A minibinder for a Coemansia GSKIP domain-containing protein

The surface this binder covers is mostly helical, a stretch of hydrophobic side chains bordered by polar ones and by loops. It belongs to a GSKIP domain-containing protein from Coemansia.

Target sequence: MPNFRTKKGLLEEFSTELRDHAYGIKSYTTPVVFVEQPLKAESVVILLSGTKVVVALDTSGYTARSSTNSSSVVSGTPLDKHAKKPFETLTALLLALSPEFNQAMHNLISSRLLALQETKMNQS

Starting binder sequence: MTKKEKIIMGAIALQMFVNINFEAYEKAGDNEEALKISIKNVHKSFAGIKELERQVEELKAEEARQ

The binder has 66 residues and lays two helices across the target's L95, M105, I109, L113, L116 and M121. All structures and effects on binding here are computed predictions, not measurements. Each step mutates the working design, meaning the best binder so far, and is compared with it. Mutations always refer to the binder.

Step 1. If the A11R/I39F variant were made, would it lose grip on the target?

Prediction: Yes, its grip would loosen greatly. A11 in helix 1 rests against the target's L116, and I39 in helix 2 against its A92 and L95. The variant has no reliable bound arrangement. Both replacements add bulk and may crowd the interface, but their effects cannot be separated. Neither is kept.

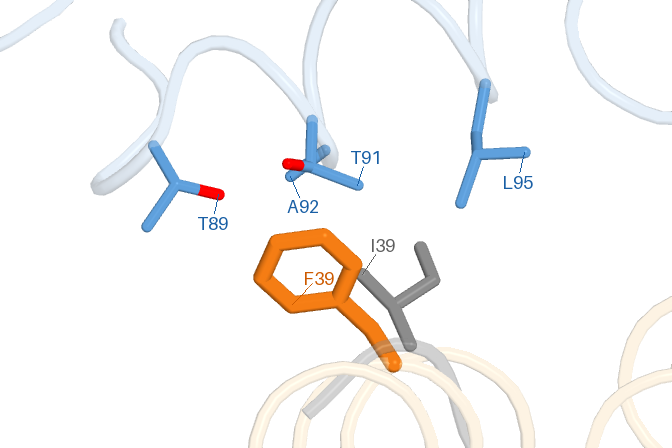
I39F overlaid on the earlier pose near target T89, T91, A92 and L95, with the old side chain gray, the new one orange and target residues blue. Dashes in these pictures mark polar contacts in a single prediction; the description keeps to bonds found in a majority of the models.

Step 2. A colleague thinks A11F/V56I binds more poorly than the working design. Is that so?

Prediction: Yes, it binds more weakly. F11 reaches the target's R112 and L113 as well as L116, while position 56 in helix 2 moves from the target's M121 to L116. The binder shifts, with its I8 and I12 leaving the target's Q117, perhaps to make room for the ring. Both mutations are dropped.

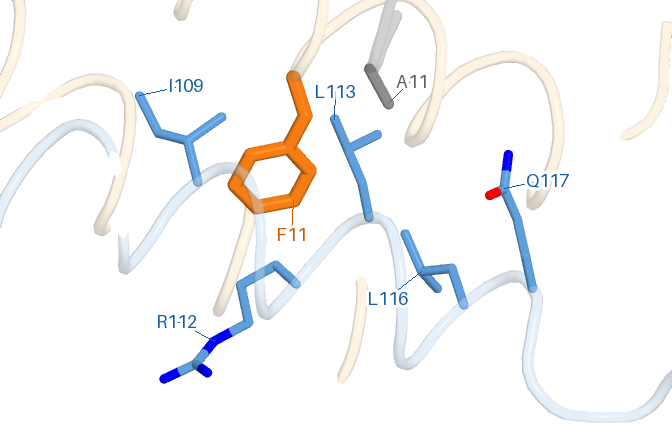
A11F with target I109, R112, L113, L116 and Q117.

Step 3. How would D30A/L52A change the interaction with the target?

Prediction: It would weaken it severely. D30, in the binder's loop, has no stable partner on the target, whereas L52 in helix 2 lies against the target's L116. No convincing complex forms. Losing the leucine's hydrophobic contact is a plausible cause, though the loop change may contribute. The working design stands.

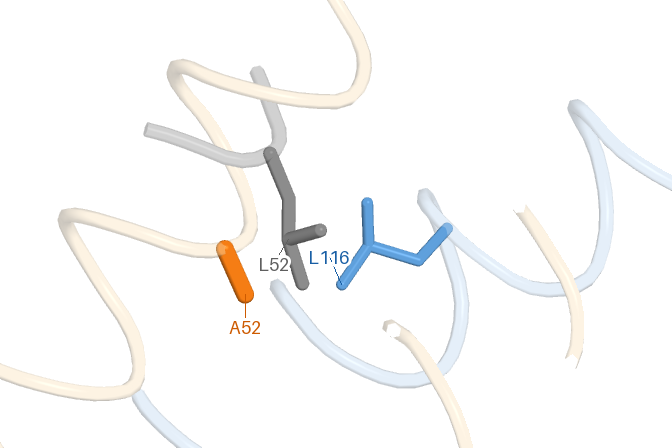
L52A with target L116.

Step 4. Characterise the effect of S38F on binding.

Prediction: Strongly favourable. S38 in helix 2 makes no lasting target contact, but F38 reaches the target's L95 and M105, probably covering hydrophobic surface that serine leaves open. The binder's L35 also meets L95, and its D30 gains a hydrogen bond to the target's H82, while its Y25 and H43 lose theirs. S38F is carried forward.

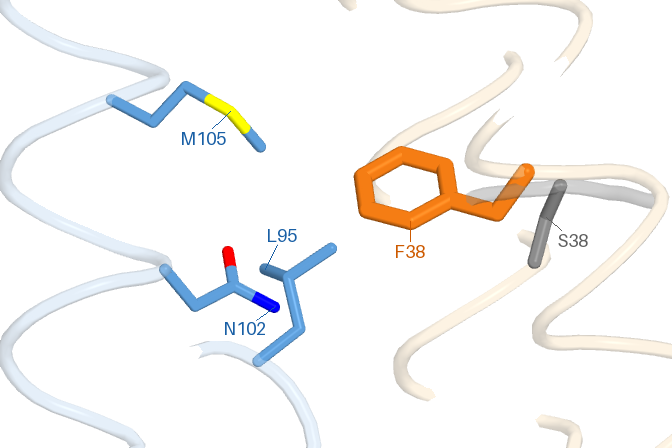
S38F with target L95, N102 and M105.

Step 5. Would an E53Q variant lose its hold on the target?

Prediction: No, its hold stays about the same. E53 in helix 2 forms a salt bridge with the target's R112 and touches L116. Neutral glutamine gives up the bridge but keeps the L116 contact, suggesting that the charge pair adds little. E53 remains.

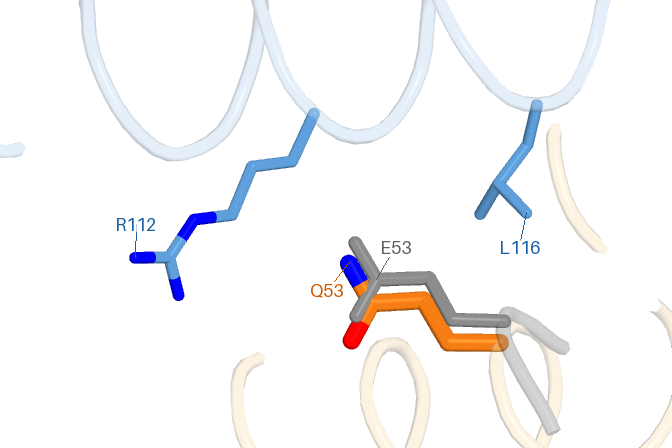
E53Q with target R112 and L116.

Step 6. Is a colleague right to expect poorer binding from V18Y?

Prediction: No, binding is comparable. V18 in helix 1 sits against the target's I109. Tyrosine keeps that contact and adds packing and a hydrogen bond with the target's H106. However, the binder's N19 and Q15 lose their hydrogen bonds to target H106 and S110, respectively, so gains and losses may cancel. V18 stays.

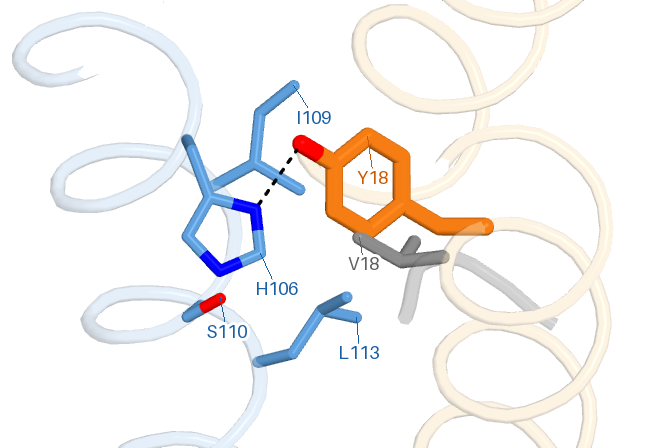
V18Y with target H106, I109, S110 and L113.

Step 7. What would A11I do to the interaction?

Prediction: It would weaken it drastically. Alanine nestles against the target's L116, and with isoleucine the binder finds no dependable position. Since both are hydrophobic, the likely problem is size and branching where helix 1 runs close to the target. Alanine is retained.

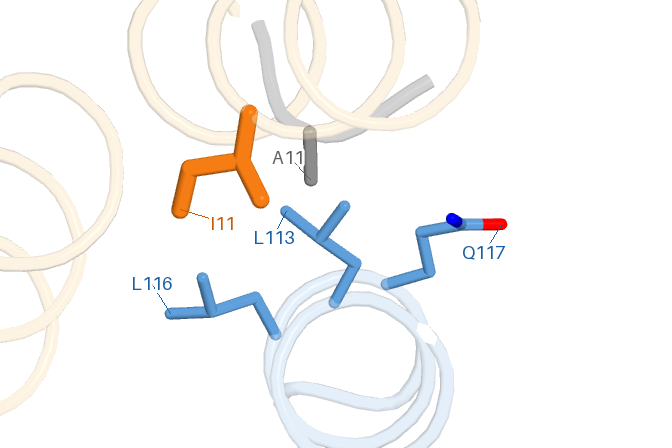
A11I overlaid on the earlier pose, with target L113, L116 and Q117.

Step 8. Characterise the effect of L52D.

Prediction: Strongly unfavourable for binding. The leucine that meets the target's L116 becomes a short, charged residue, and no well-defined complex remains. Aspartate is costly to bury and less suited to a helix. This lone mutation supports the idea that losing L52 also hurts in step 3, and it is discarded.

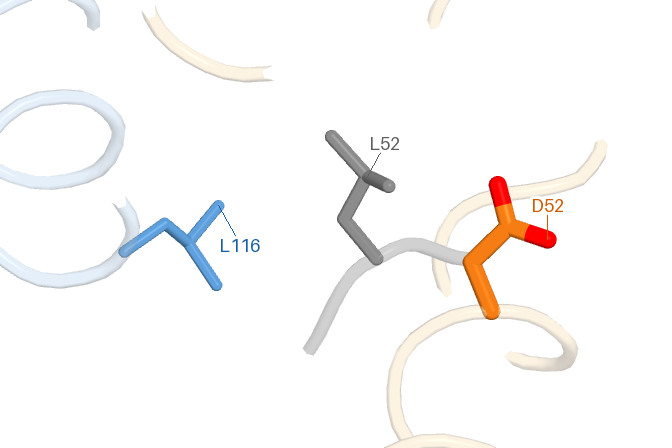
L52D overlaid on the earlier pose, with target L116.

Step 9. If D30T were made, would the binder's grip slacken?

Prediction: No, its grip is essentially unchanged. The loop aspartate hydrogen-bonds to the target's H82, while threonine has no persistent target contact. This peripheral bond appears dispensable, perhaps because water can replace it. The working design keeps D30.

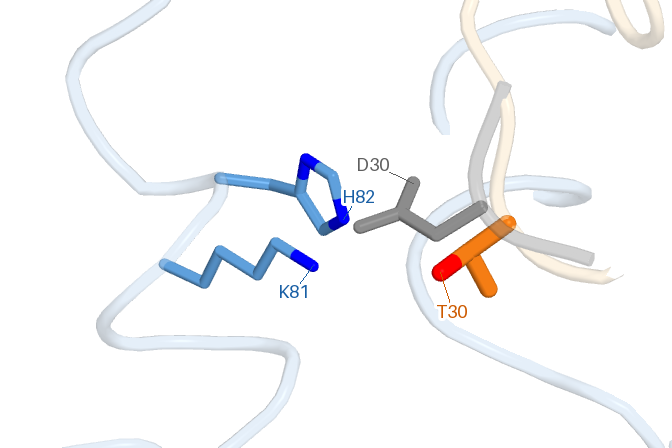
D30T with target K81 and H82.

Step 10. A colleague suspects that L35F/L52P binds less well. Does it?

Prediction: Yes, far less well. In helix 2, L35 touches the target's F87 and L95, and L52 its L116. The variant cannot be placed on the target with confidence. Proline lacks the backbone hydrogen a helix needs and removes the leucine, so it is the likelier culprit, although L35F is not tested alone. Both are set aside.

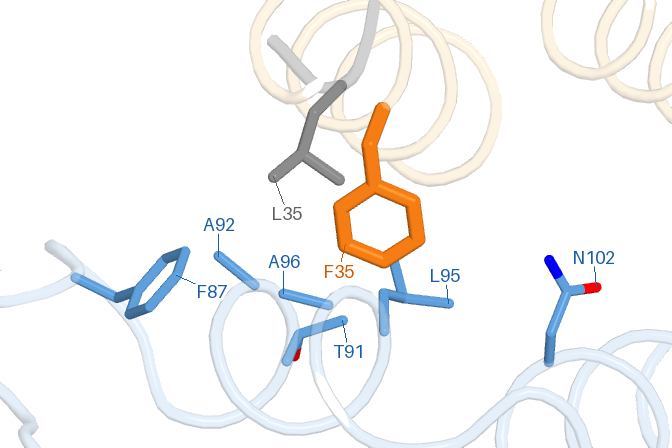
L35F overlaid on the earlier pose, with target F87, T91, A92, L95, A96 and N102.

Step 11. How would F46L/I49E alter the interaction?

Prediction: It would strengthen it. Both positions lie in helix 2. F46 touches the target's M105, L108 and I109, while L46 keeps only I109. Position 49 leaves the target's I109 but stays against R112 and L113. Nearby, the binder's L35, I39 and V42 gain contacts with target A96, F87 and L95, respectively.

The smaller leucine may let the helix settle differently, and glutamate may suit the positive R112, though no salt bridge is seen. Neither mutation can take sole credit, and both join S38F in the working design.

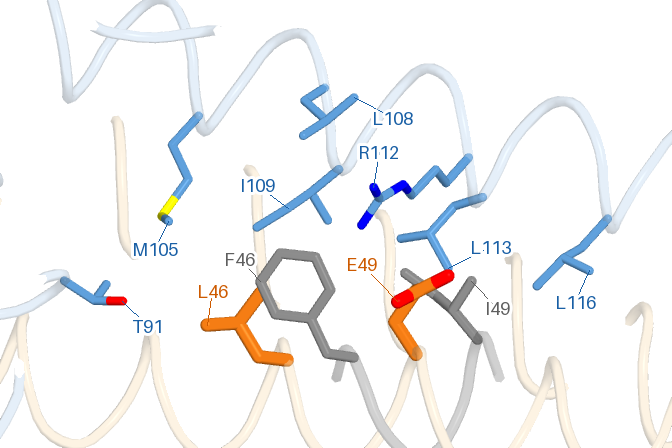
F46L/I49E with target T91, M105, L108, I109, R112, L113 and L116.

Step 12. Characterise the effect of L35M/A64Y on binding.

Prediction: Unfavourable. M35 keeps leucine's contact with the target's A96 and adds H82, but the binder's I39 loses the target's F87. Position 64, at the end of helix 2, has no regular target contact before or after. These small changes do not clearly explain the decline, and the pair is dropped.

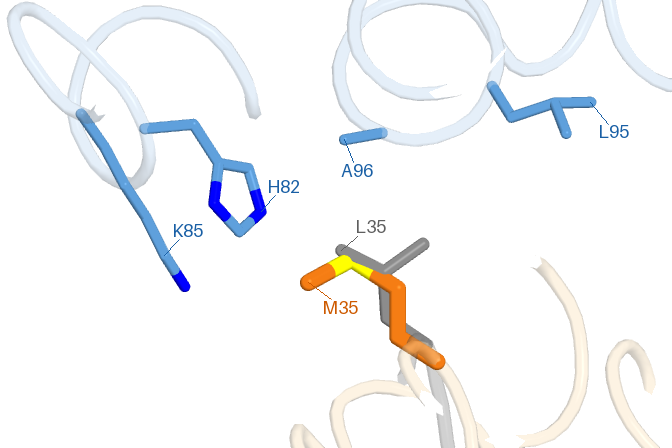
L35M with target H82, K85, L95 and A96.

Step 13. Would the A11Y variant lose grip on the target?

Prediction: Yes, by a wide margin. A11 now rests against the target's Q117, and tyrosine leaves the binder without a credible binding position. Every larger residue tried here, alone or paired, fares worse, which points to a shortage of room. A11 stays.

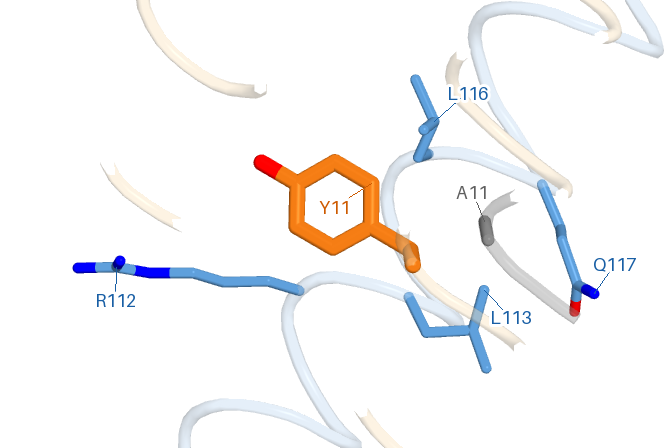
A11Y with target R112, L113, L116 and Q117.

Step 14. Is it true, as a colleague thinks, that E32I binds more poorly?

Prediction: Yes, much more poorly. E32, early in helix 2, forms a salt bridge with K85 in a target loop. Isoleucine cannot pair with lysine, and the bound arrangement becomes uncertain. The bridge may anchor this end of the binder, or glutamate may help stabilise the start of the helix. E32 is kept.

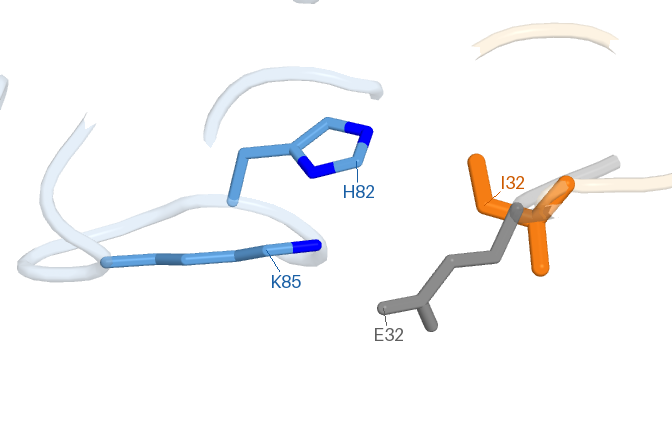
E32I overlaid on the earlier pose, with target H82 and K85.

Step 15. How would H43N/L46F affect the interaction?

Prediction: It would weaken it. H43 in helix 2 hydrogen-bonds to the target's T89 and leans on T89 and T91, whereas the shorter asparagine holds neither. The restored F46 adds the target's M105 to its I109 contact. Losing histidine, regaining bulk at 46, or both could be responsible. The working design is unchanged.

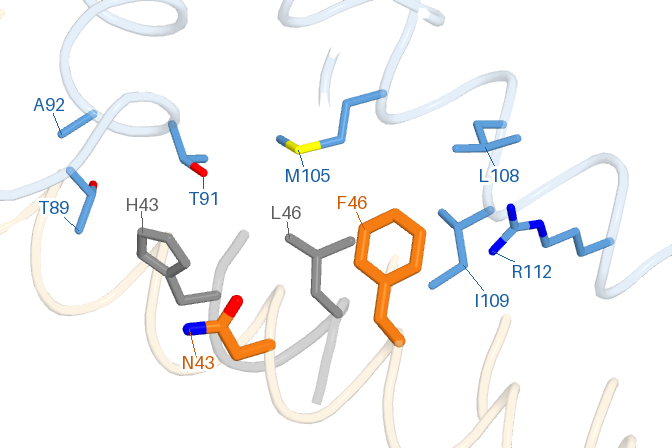
H43N/L46F with target T89, T91, A92, M105, L108, I109 and R112.

Step 16. Characterise the effect of L46I.

Prediction: Neutral, with binding about the same. Leucine sits against the target's I109, while isoleucine only grazes T91, M105 and I109. Close packing here seems unnecessary, and either medium-sized hydrophobic residue serves. L46 remains.

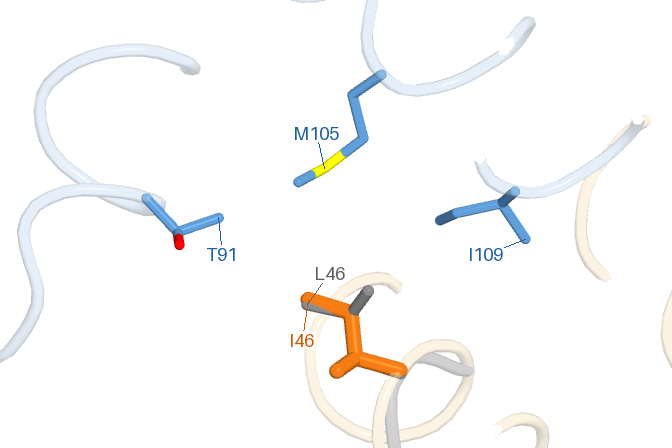
L46I with target T91, M105 and I109.

Step 17. If F22H were made, would the binder's hold loosen?

Prediction: Yes, greatly. F22 in helix 1 lies against the target's N102, M105 and H106. Histidine keeps H106 and forms hydrogen bonds to N102 and Q103, but leaves M105. Farther away, the binder's I8 and A11 lose the target's Q117. Polar bonds apparently cannot replace the large hydrophobic ring, so F22 stays.

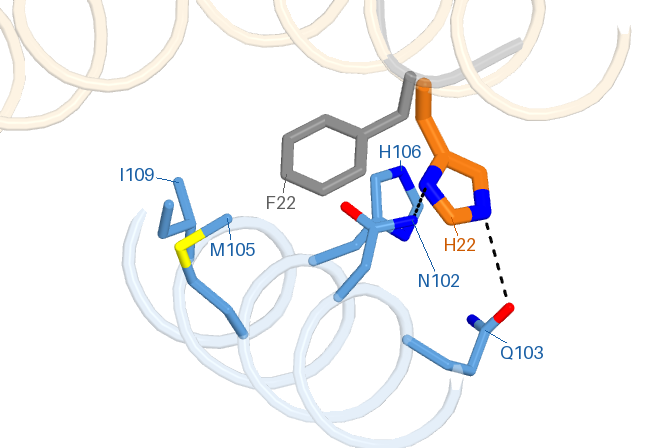
F22H with target N102, Q103, M105, H106 and I109.

Step 18. A colleague expects N19D/F22L to bind more weakly. Is that right?

Prediction: Yes, far more weakly. N19 in helix 1 hydrogen-bonds to the target's H106, which F22 also touches. With aspartate and leucine, no trustworthy complex emerges. Losing the phenyl ring would fit step 17, but the new charge at 19 may also matter. Neither mutation is kept.

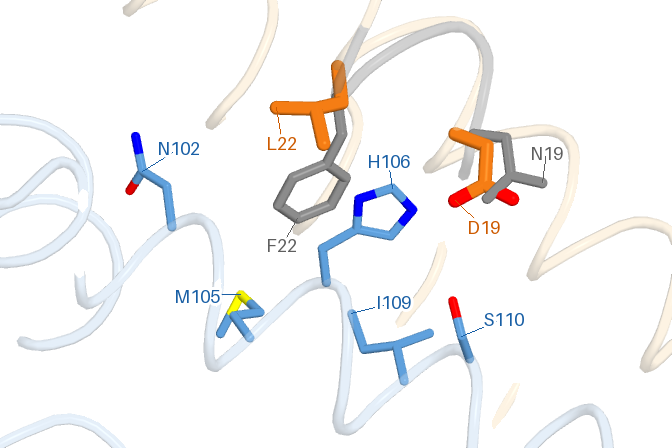
N19D/F22L overlaid on the earlier pose, with target N102, M105, H106, I109 and S110.

Step 19. How would Q15S change the interaction?

Prediction: It likely wouldn't change it. Q15 in helix 1 hydrogen-bonds to the target's S110 and touches S110 and L113. The shorter serine keeps only L113, suggesting that the hydrogen bond contributes little. Q15 is retained.

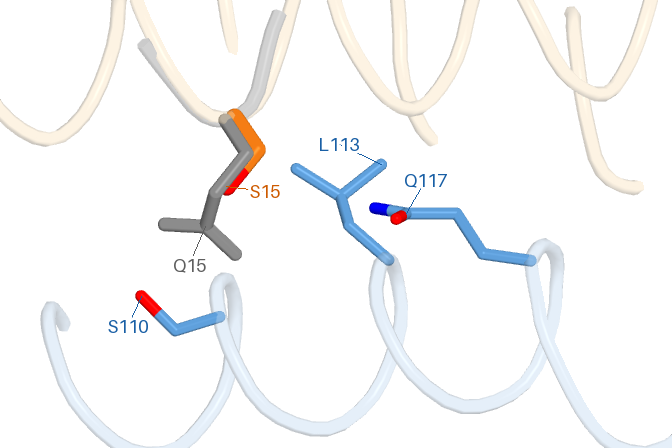
Q15S with target S110, L113 and Q117.

The best design overall is S38F/F46L/I49E. Its interface is modelled with confidence, and it is predicted to bind far better than the starting binder.

Final binder sequence: MTKKEKIIMGAIALQMFVNINFEAYEKAGDNEEALKIFIKNVHKSLAGEKELERQVEELKAEEARQ

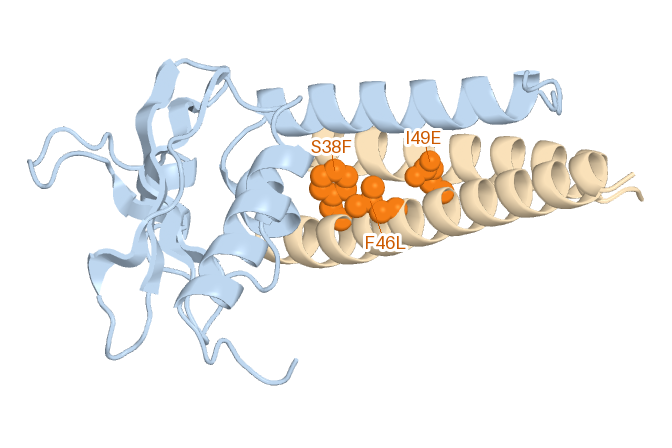
The whole final complex, with the target pale blue, the binder pale orange and side chains that differ from the start as orange spheres.

For this target, the predictions favour hydrophobic side chains at a few binder positions: phenylalanine at 38 against the target's L95, phenylalanine at 22 against its M105 and H106, and leucine at 52 against its L116. They favour a small alanine at 11, and leucine or isoleucine at 46 together with glutamate at 49, beside the target's I109 and R112.

Among polar residues, the predictions favour glutamate at 32 facing the target's K85 and, less certainly, histidine at 43 by its T89. The polar bonds made by binder positions 15, 30 and 53 look optional in the designs where they are tested. The changes to avoid, by these predictions, are added bulk at 11, replacing the phenyl ring at 22, a hydrophobic residue such as isoleucine at 32, and a small, charged or helix-breaking residue at 52.